Interviewer: What is the target?

Designer: A DUF7352 domain-containing protein from Pseudomonadota, possibly just one domain of it. The site combines strands and loops, and the binder is an antibody Fv, with heavy (HC) and light (LC) chains.

Interviewer: The target sequence is: MKTIWKYTLQPDIILEMPAGAEVLSVREQGDEINMWALVDPNAEKEERRFMGFGTGHDVPSAMFKKFIGTAHLQGGSLVFHVFETYL

The starting Fv is: VH: EVQLVESGGGLVQPGGSLRLSCAASGFTISDYAMHWVRQAPGKGLEWVASIDTDDGSTYYADSVKGRFTISADTSKNTAYLQMNSLRAEDTAVYYCARDLLDSKHGESFSFDYWGQGTLVTVSS VL: DIQMTQSPSSLSASVGDRVTITCRASQSPWLYDAWYQQKPGKAPKLLIYSAFILQSGVPSRFSGSRSGTDFTLTISSLQPEDFATYYCQQADVSSYTFGQGTKVEIK

Computed backbone of the complex, before any changes:
């Protein structure tokens, strides 16, 4: 049986997630940026890495696996683009 | 080459006023946020004020709010800091600085070019 | 407002040493971070922005990293020109805060 779990992100974070977890969305909640994923809670855990970058900043694009989404903090004045990256 | 040149510093009595200028060359100030940062003798850096030249928004440190006004004149490619009701604790070298990124393409809140500084001394 | 604790306030090191300076922010890890170098009588110079992005023209011996609300500046092999005071900065659109500085001195 699958469920939806929330993960609180940081600008460069490695998370332990159930294998096969499907990332659904990323969004600001207050001063946090959170990510939701469809998971099988009984699956074996694996490490996955996520990074956030500001608009106009240099980025290590060779590391990018998938774009997740863009979050807006402080009423839109502070913007982060979130990617899943290789370890 | 990008250059910022501050002027207008000097000796002033408590309660007095001064206007600092930051003349920019090598770029158009209307494309970048501009900042004032001060450094008291022998002390660290303290942010003072910022202006987003795209929309005219201004921001101030609590220590200067209500007394200092940042502005820009794009026709002269110059930013200003009007300092009123000066106090002894305002004594510092005042630097102007440019935001790293063009305001239309991003935001970094980091300062890549700085002027040489102008000294303001508030003393009886 | 953003509160910053920079450590150490000073350190002594020799040419070739690895040097690490740390700042801890009091708030969210989702703010932009920068590091500046300042030599006596000169304006500060931007070294690193966004915690780990090296500014153009800065030697590769400088690097930055971030873990949570802690971010660090590392000089992998100290050179004679690196004896200076270093400041961290954290900022959002309306508020900018510098650390109190770290003076790196010759041993």
């Amino acid at each position: 049986m699958k469920t939806i779990w929330k993960y609180t992100l940081q600008p460069d974070i490695i998370l332990e997630m159930p294998a096969g977890a499907e990332v659904l969305s990323v969004r600001e909640q207050g001063d946090e940026i959170n990510m939701w994923a469809l998971v099988d809670p009984n699956a074996e855990k694996e490490e996955r890495r996520f990074m956030g970058f500001g608009t106009g900043h240099d980025v290590p694009s060779a590391m990018f696996k998938k774009f997740i989404g863009t979050a807006h903090l402080q009423g839109g004045s502070l913007v982060f683009h979130v990617f899943e990256t290789y370890l | 080459e990008v250059q910022l040149v501050e002027s207008g510093g000097g000796l002033v009595q408590p309660g007095g006023s001064l206007r600092l200028s930051c003349a920019a060359s090598g770029f158009t100030i209307s494309d970048y946020a501009m900042h004032w940062v001060r450094q008291a003798p022998g002390k660290g850096l303290e942010w003072v004020a910022s202006i987003d030249t795209d929309d005219g928004s201004t921001y101030y440190a609590d220590s200067v709010k209500g007394r200092f006004t940042i502005s820009a004149d794009t026709s002269k490619n110059t930013a200003y800091l009007q300092m009123n009701s000066l106090r002894a604790e305002d004594t510092a070298v005042y630097y102007c600085a440019r935001d790293l990124l063009d305001s239309k393409h991003g935001e970094s809140f980091s300062f890549d070019y700085w002027g040489q500084g102008t000294l303001v001394t508030v003393s009886s | 407002d953003i509160q910053m604790t920079q450590s150490p306030s000073s350190l002594s090191a020799s040419v070739g040493d690895r040097v690490t300076i740390t700042c801890r922010a009091s708030q969210s890890p989702w703010l932009y971070d920068a590091w500046y170098q300042q030599k006596p009588g000169k304006a500060p110079k931007l070294l690193i922005y966004s915690a780990f992005i090296l500014q153009s023209g800065v030697p590769s011996r400088f690097s930055g990293s971030r873990s949570g609300t802690d971010f660090t500046l590392t000089i992998s092999s100290l050179q004679p020109e690196d004896f200076a005071t270093y400041y961290c900065q954290q900022a959002d659109v309306s508020s900018y805060t510098f650390g109190q500085g770290t003076k790196v001195e010759i041993k």

How should I read the results?

Designer: Structures and binding effects are all computed, and none comes from an experiment. Numbering is sequential along each chain. Every design is built on, and compared with, the best so far, the incumbent.

Interviewer: What does LC Y32N, in CDR-L1, do?

Designer: Predicted binding is reduced. The tyrosine lies against target G54, H57, L78 and F80 and hydrogen-bonds to the V79 backbone. With asparagine, no reliable pose emerges; it is probably too short and polar to replace the ring.

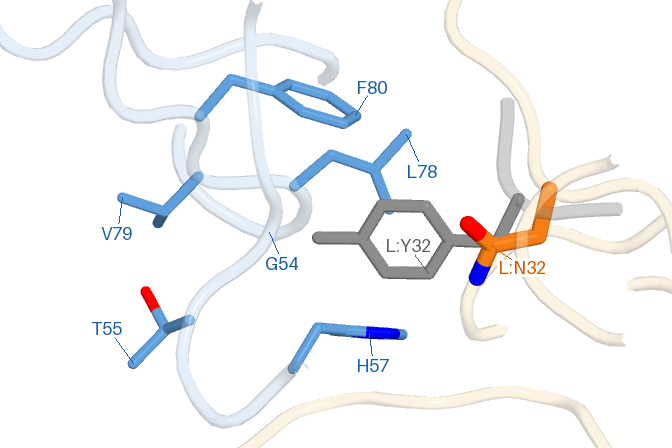
LC Y32N near target G54, H57, L78, V79 and F80, with the old side chain gray, the new one orange and the target blue. These views use one predicted model apiece and draw its polar contacts as dashes; the text follows the consensus of the predictions, so the two can differ.

Interviewer: And LC Y32I/Y49F?

Designer: The pair underperforms in silico, and its placement is uncertain. Isoleucine lacks the ring and hydroxyl of LC Y32, while framework residue LC Y49, which rests on target H57, loses only its hydroxyl. Their effects cannot be separated.

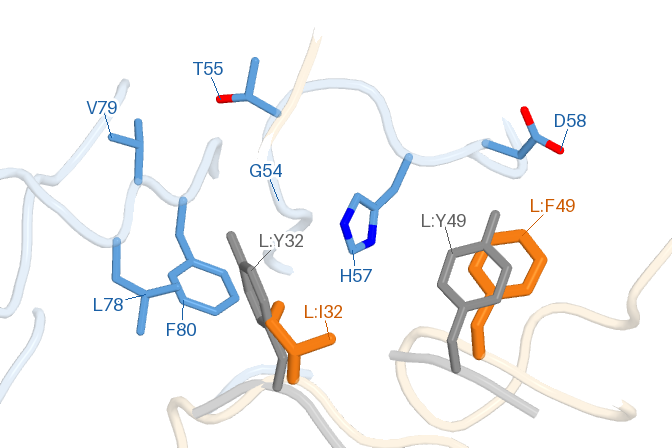
LC Y32I/Y49F near target G54, H57, D58, L78, V79 and F80.

Interviewer: What about HC H105K, in CDR-H3?

Designer: The modelled interface improves, making this the incumbent. Both side chains only graze target T55 and G56, and LC Y32 loses its contact with target G54, so the contacts don't explain the gain.

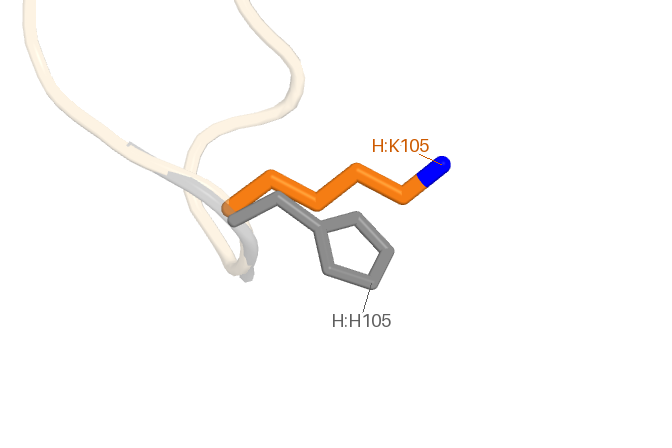
HC H105K, with no target residue near enough to draw.

Interviewer: How does HC E107F fare?

Designer: It is far inferior by the score. This CDR-H3 glutamate hydrogen-bonds through its backbone to target H57 and the T55 backbone. Phenylalanine leaves no dependable pose, perhaps because a bulky ring disturbs that close approach.

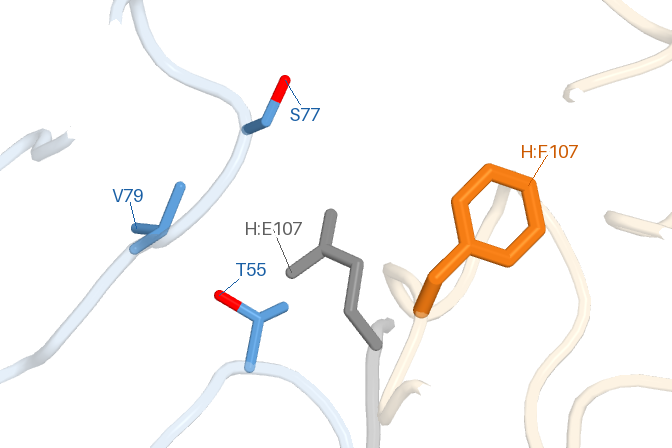
HC E107F near target T55, S77 and V79.

Interviewer: What happens with HC S108R and LC F52S together?

Designer: Predicted binding is sharply reduced, and the complex cannot be modelled with confidence. HC S108 only brushes target H57, whereas LC F52, in CDR-L2, covers target M51 and F53. Losing that ring or accommodating a long arginine could each be costly.

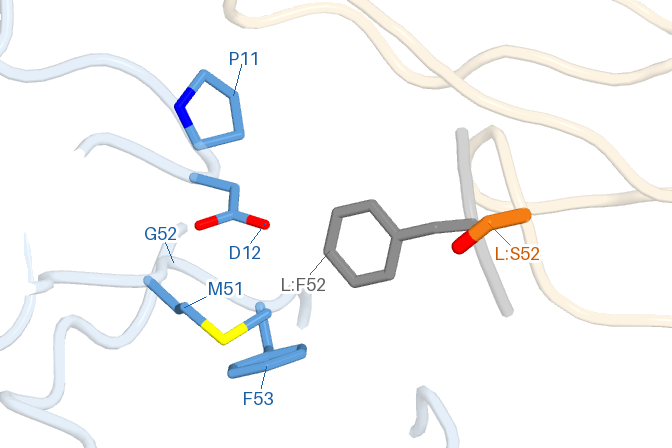
LC F52S near target P11, D12, M51, G52 and F53.

Interviewer: And HC F109Y with LC A51W?

Designer: This design outperforms the incumbent in silico and replaces it. In CDR-H3, tyrosine keeps phenylalanine's packing on target L78 and adds a hydrogen bond to the S77 backbone. In CDR-L2, tryptophan reaches target P11, D12 and M51, where alanine had no stable contact. Either or both may contribute.

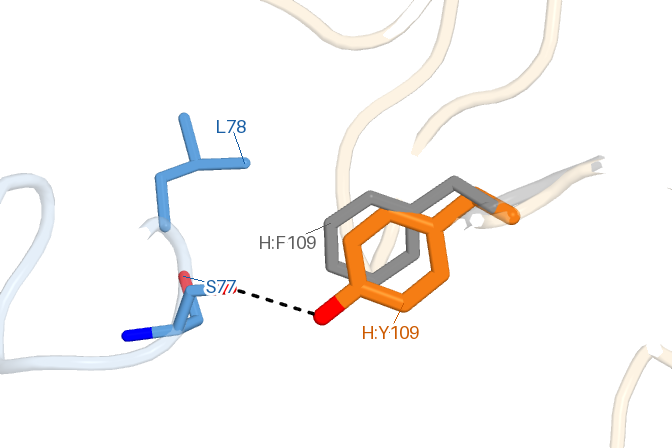
HC F109Y near target S77 and L78.

Interviewer: What about HC K105H/S108T?

Designer: The modelled interface deteriorates. The restored histidine still just skims target T55 and G56, and threonine settles against target H57. However, HC Y109 loses target S77 and L78, and LC Y49 loses a hydrogen bond to the target D58 backbone. Those losses may outweigh the new contact.

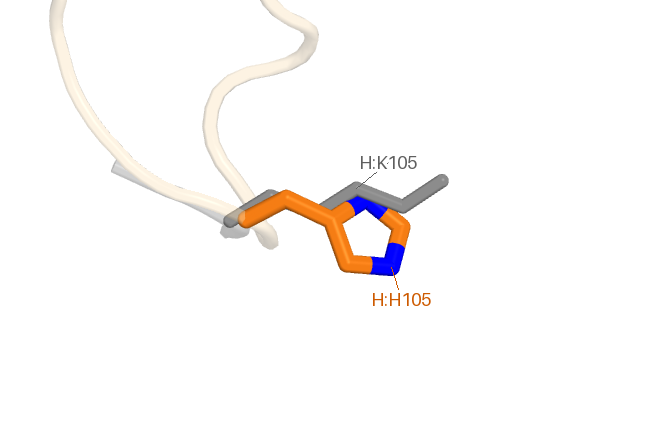
HC K105H, with no target residue within drawing range.

Interviewer: How does LC P29L, in CDR-L1, turn out?

Designer: It is predicted to be harmful. Proline touches target Q10 and P11, leucine only Q10, and neighbouring LC W30 slips off target G52. Proline's rigidity may help shape this loop.

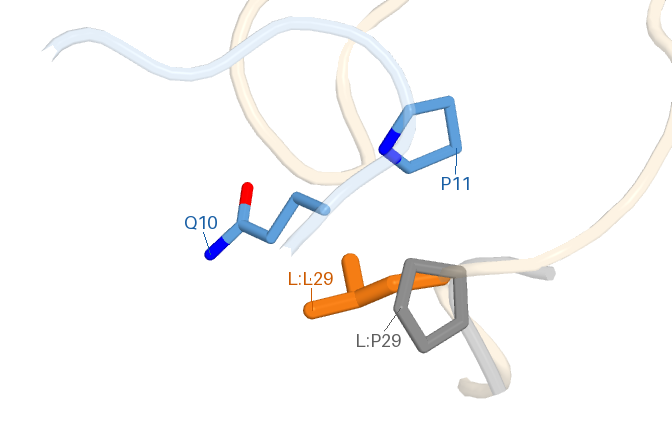
LC P29L beside target Q10 and P11.

Interviewer: And LC F52W?

Designer: Predicted binding is essentially unchanged, so the incumbent stays. Phenylalanine contacts target M51, F53 and P60, while tryptophan keeps only M51. LC W51 also loses target D12, and LC D92 its hydrogen bond to target Q74. The contacts don't show why these losses are tolerated.

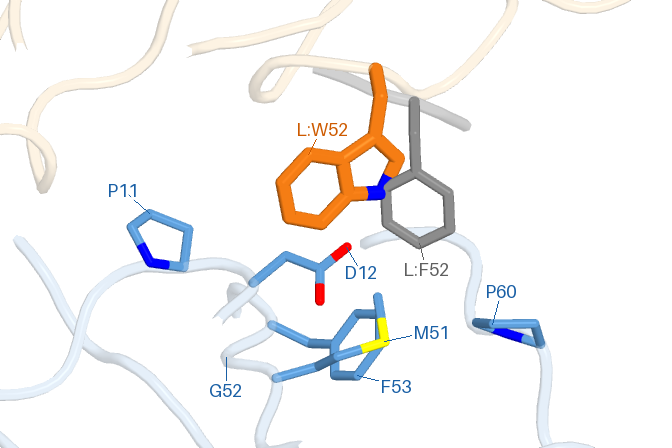
LC F52W near target P11, D12, M51, F53 and P60.

Interviewer: What does HC Y109L do?

Designer: It is inferior by the score. Leucine makes no lasting contact, giving up the target S77 hydrogen bond and L78 packing, and LC Y49 loses target H57 and D58. Phenylalanine also reached L78, so an aromatic ring seems to suit this position.

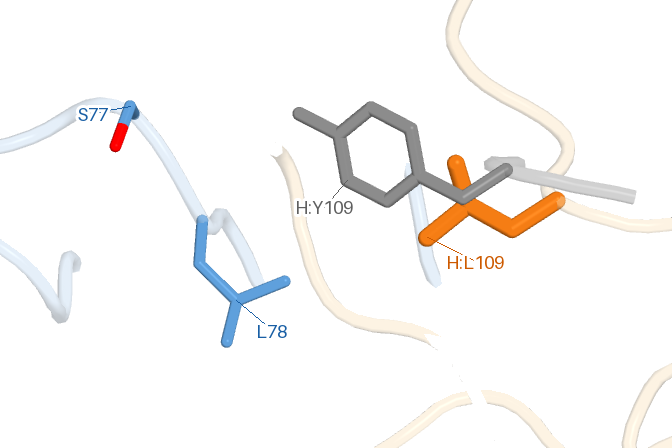
HC Y109L beside target S77 and L78.

Interviewer: What about LC A91G/D92N, in CDR-L3?

Designer: Predicted binding is improved, and both swaps carry forward. Neither alanine nor glycine engages the target steadily. Asparagine retains aspartate's hydrogen bond to target Q74 and its packing on L78. Shedding a charge beside that leucine might help, as might glycine's flexibility, but neither swap is isolated.

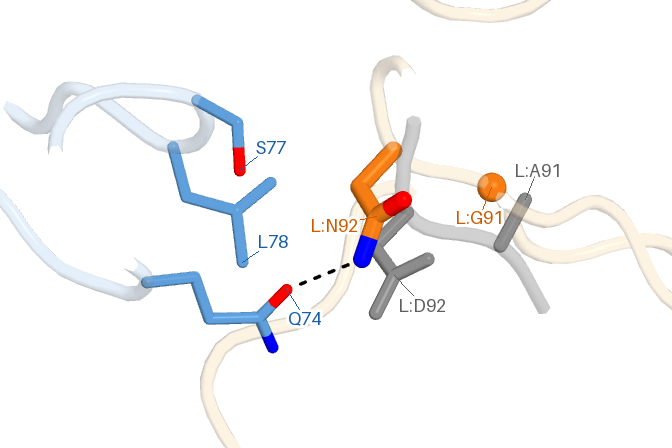
LC A91G/D92N near target Q74, S77 and L78.

Interviewer: And LC Y32V?

Designer: The modelled interface deteriorates badly, with no trustworthy pose. Valine presumably can neither span target G54, H57, L78 and F80 nor bond to the V79 backbone as tyrosine does. Like asparagine and isoleucine, it is smaller and not aromatic.

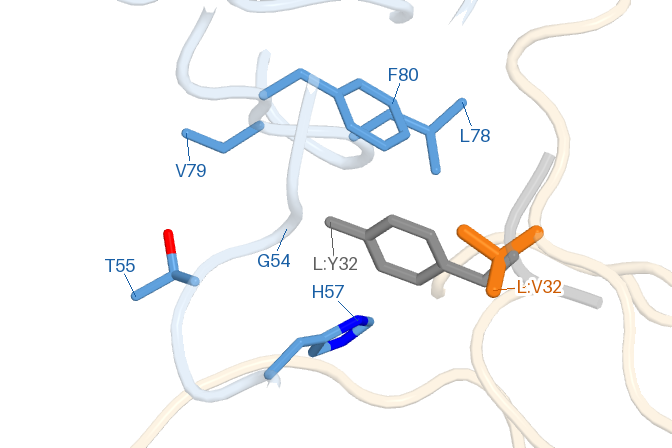
LC Y32V near target G54, H57, L78, V79 and F80.

Interviewer: How does LC L31G, in CDR-L1, fare?

Designer: It is superior by the score and becomes the incumbent. Leucine only grazes target F80, and glycine grazes L78 and F80. LC W30 regains a hydrogen bond to the target L9 backbone and LC Y49 gains one to target D58, though LC P29 and LC F52 shed some packing. Glycine may let the loop seat its aromatics better.

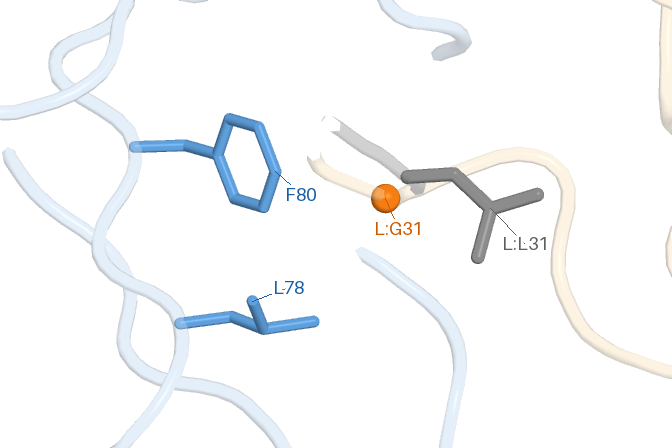
LC L31G beside target L78 and F80.

Interviewer: What happens with HC K105H and LC I53K?

Designer: Together they are predicted to be very harmful. In CDR-L2, lysine rests on target D58 as isoleucine did, with no salt bridge appearing. The histidine remains peripheral, but CDR-H3 contacts shift: HC E107 loses its bond to target H57 while gaining T55 and V79 contacts, and HC Y109 trades target S77 for H57. Neither swap can be singled out.

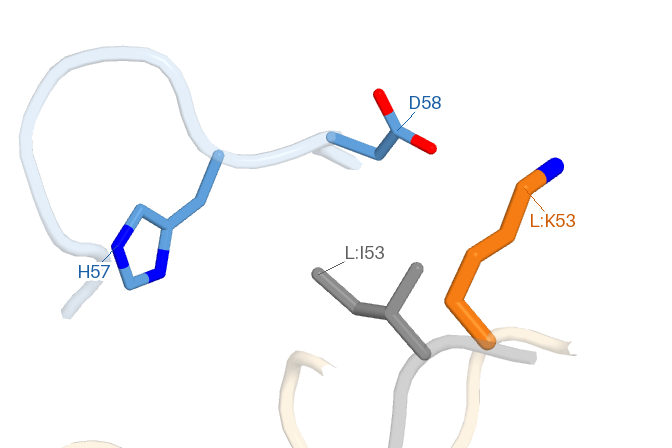
LC I53K beside target H57 and D58.

Interviewer: What about LC P29L on this incumbent?

Designer: It underperforms in silico by a wide margin. Both residues now contact only target Q10, while HC Y109 loses packing on target S77. The earlier loss of target P11 therefore cannot be the whole explanation; loop shape fits both cases better.

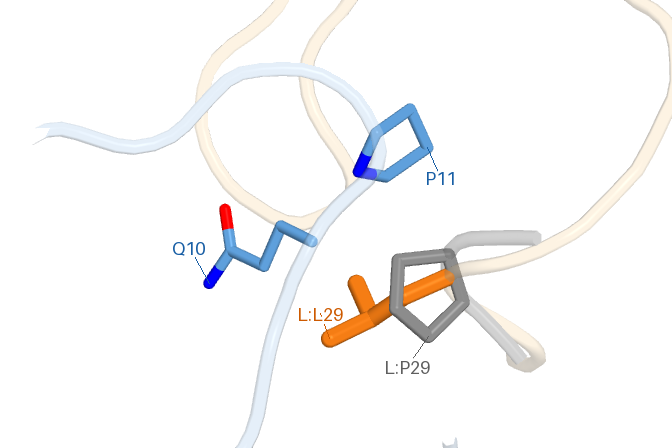
LC P29L next to target Q10 and P11.

Interviewer: And LC D33P, in CDR-L1?

Designer: It is predicted to be helpful and is kept. Neither residue has a steady target contact. LC W30 loses its bond to target L9, and LC W51 leaves target P11, so contacts don't account for the result. Proline might stiffen the backbone beside LC Y32.

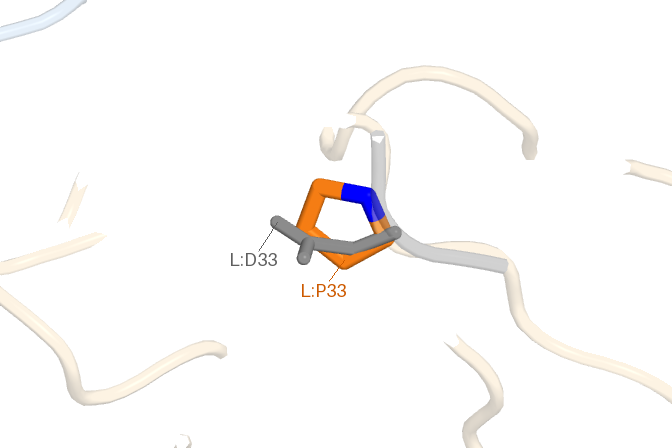
LC D33P, with no target residue close enough to draw.

Interviewer: What does HC G106S, in CDR-H3, do?

Designer: Predicted binding is greatly reduced. Both residues merely brush target T55 and G56, and HC E107 even gains contacts with target T55 and V79. That leaves the drop unexplained, though the loop may need a backbone conformation that favors glycine.

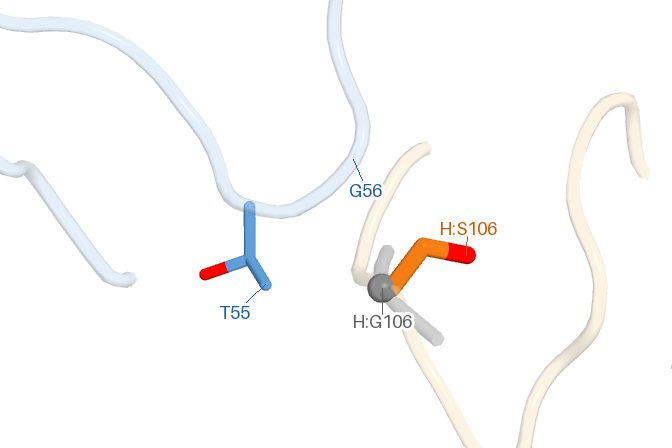
HC G106S beside target T55 and G56.

Interviewer: Which design comes out best overall?

Designer: The one carrying HC H105K/F109Y and LC L31G/D33P/A51W/A91G/D92N. It is far superior to the start by the score, with a confidently modelled interface. Its sequence is: VH: EVQLVESGGGLVQPGGSLRLSCAASGFTISDYAMHWVRQAPGKGLEWVASIDTDDGSTYYADSVKGRFTISADTSKNTAYLQMNSLRAEDTAVYYCARDLLDSKKGESYSFDYWGQGTLVTVSS VL: DIQMTQSPSSLSASVGDRVTITCRASQSPWGYPAWYQQKPGKAPKLLIYSWFILQSGVPSRFSGSRSGTDFTLTISSLQPEDFATYYCQQGNVSSYTFGQGTKVEIK

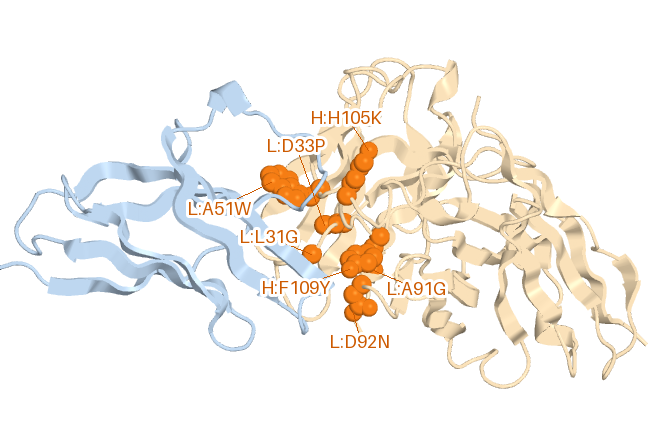
The whole final complex, with the target pale blue, the binder pale orange and side chains that differ from the start as orange spheres.

Interviewer: So what does this target want from a binder?

Designer: The predictions favor aromatics on its hydrophobic patches, supported by hydrogen bonds to its backbone. LC Y32 covers target H57, L78 and F80 and bonds to V79. HC Y109 meets target S77 and L78. LC W30, never swapped, spans target L9 to P11, I33, L73 and F80. LC W51 lies on target D12 and M51, and LC F52, where tryptophan is tolerated, on target F53 and P60.

Polar contacts complete the interface: HC E107 with target T55 and H57, LC Y49 and LC S50 with target D58 and H57, and LC N92 with target Q74.

Residues with little contact matter too. The predictions favor proline at LC 29 and 33, glycine at LC 31 and HC 106, and lysine over histidine at HC 105. They argue against smaller, nonaromatic side chains at LC 32 or HC 109, leucine at LC 29, serine at HC 106 and phenylalanine at HC 107.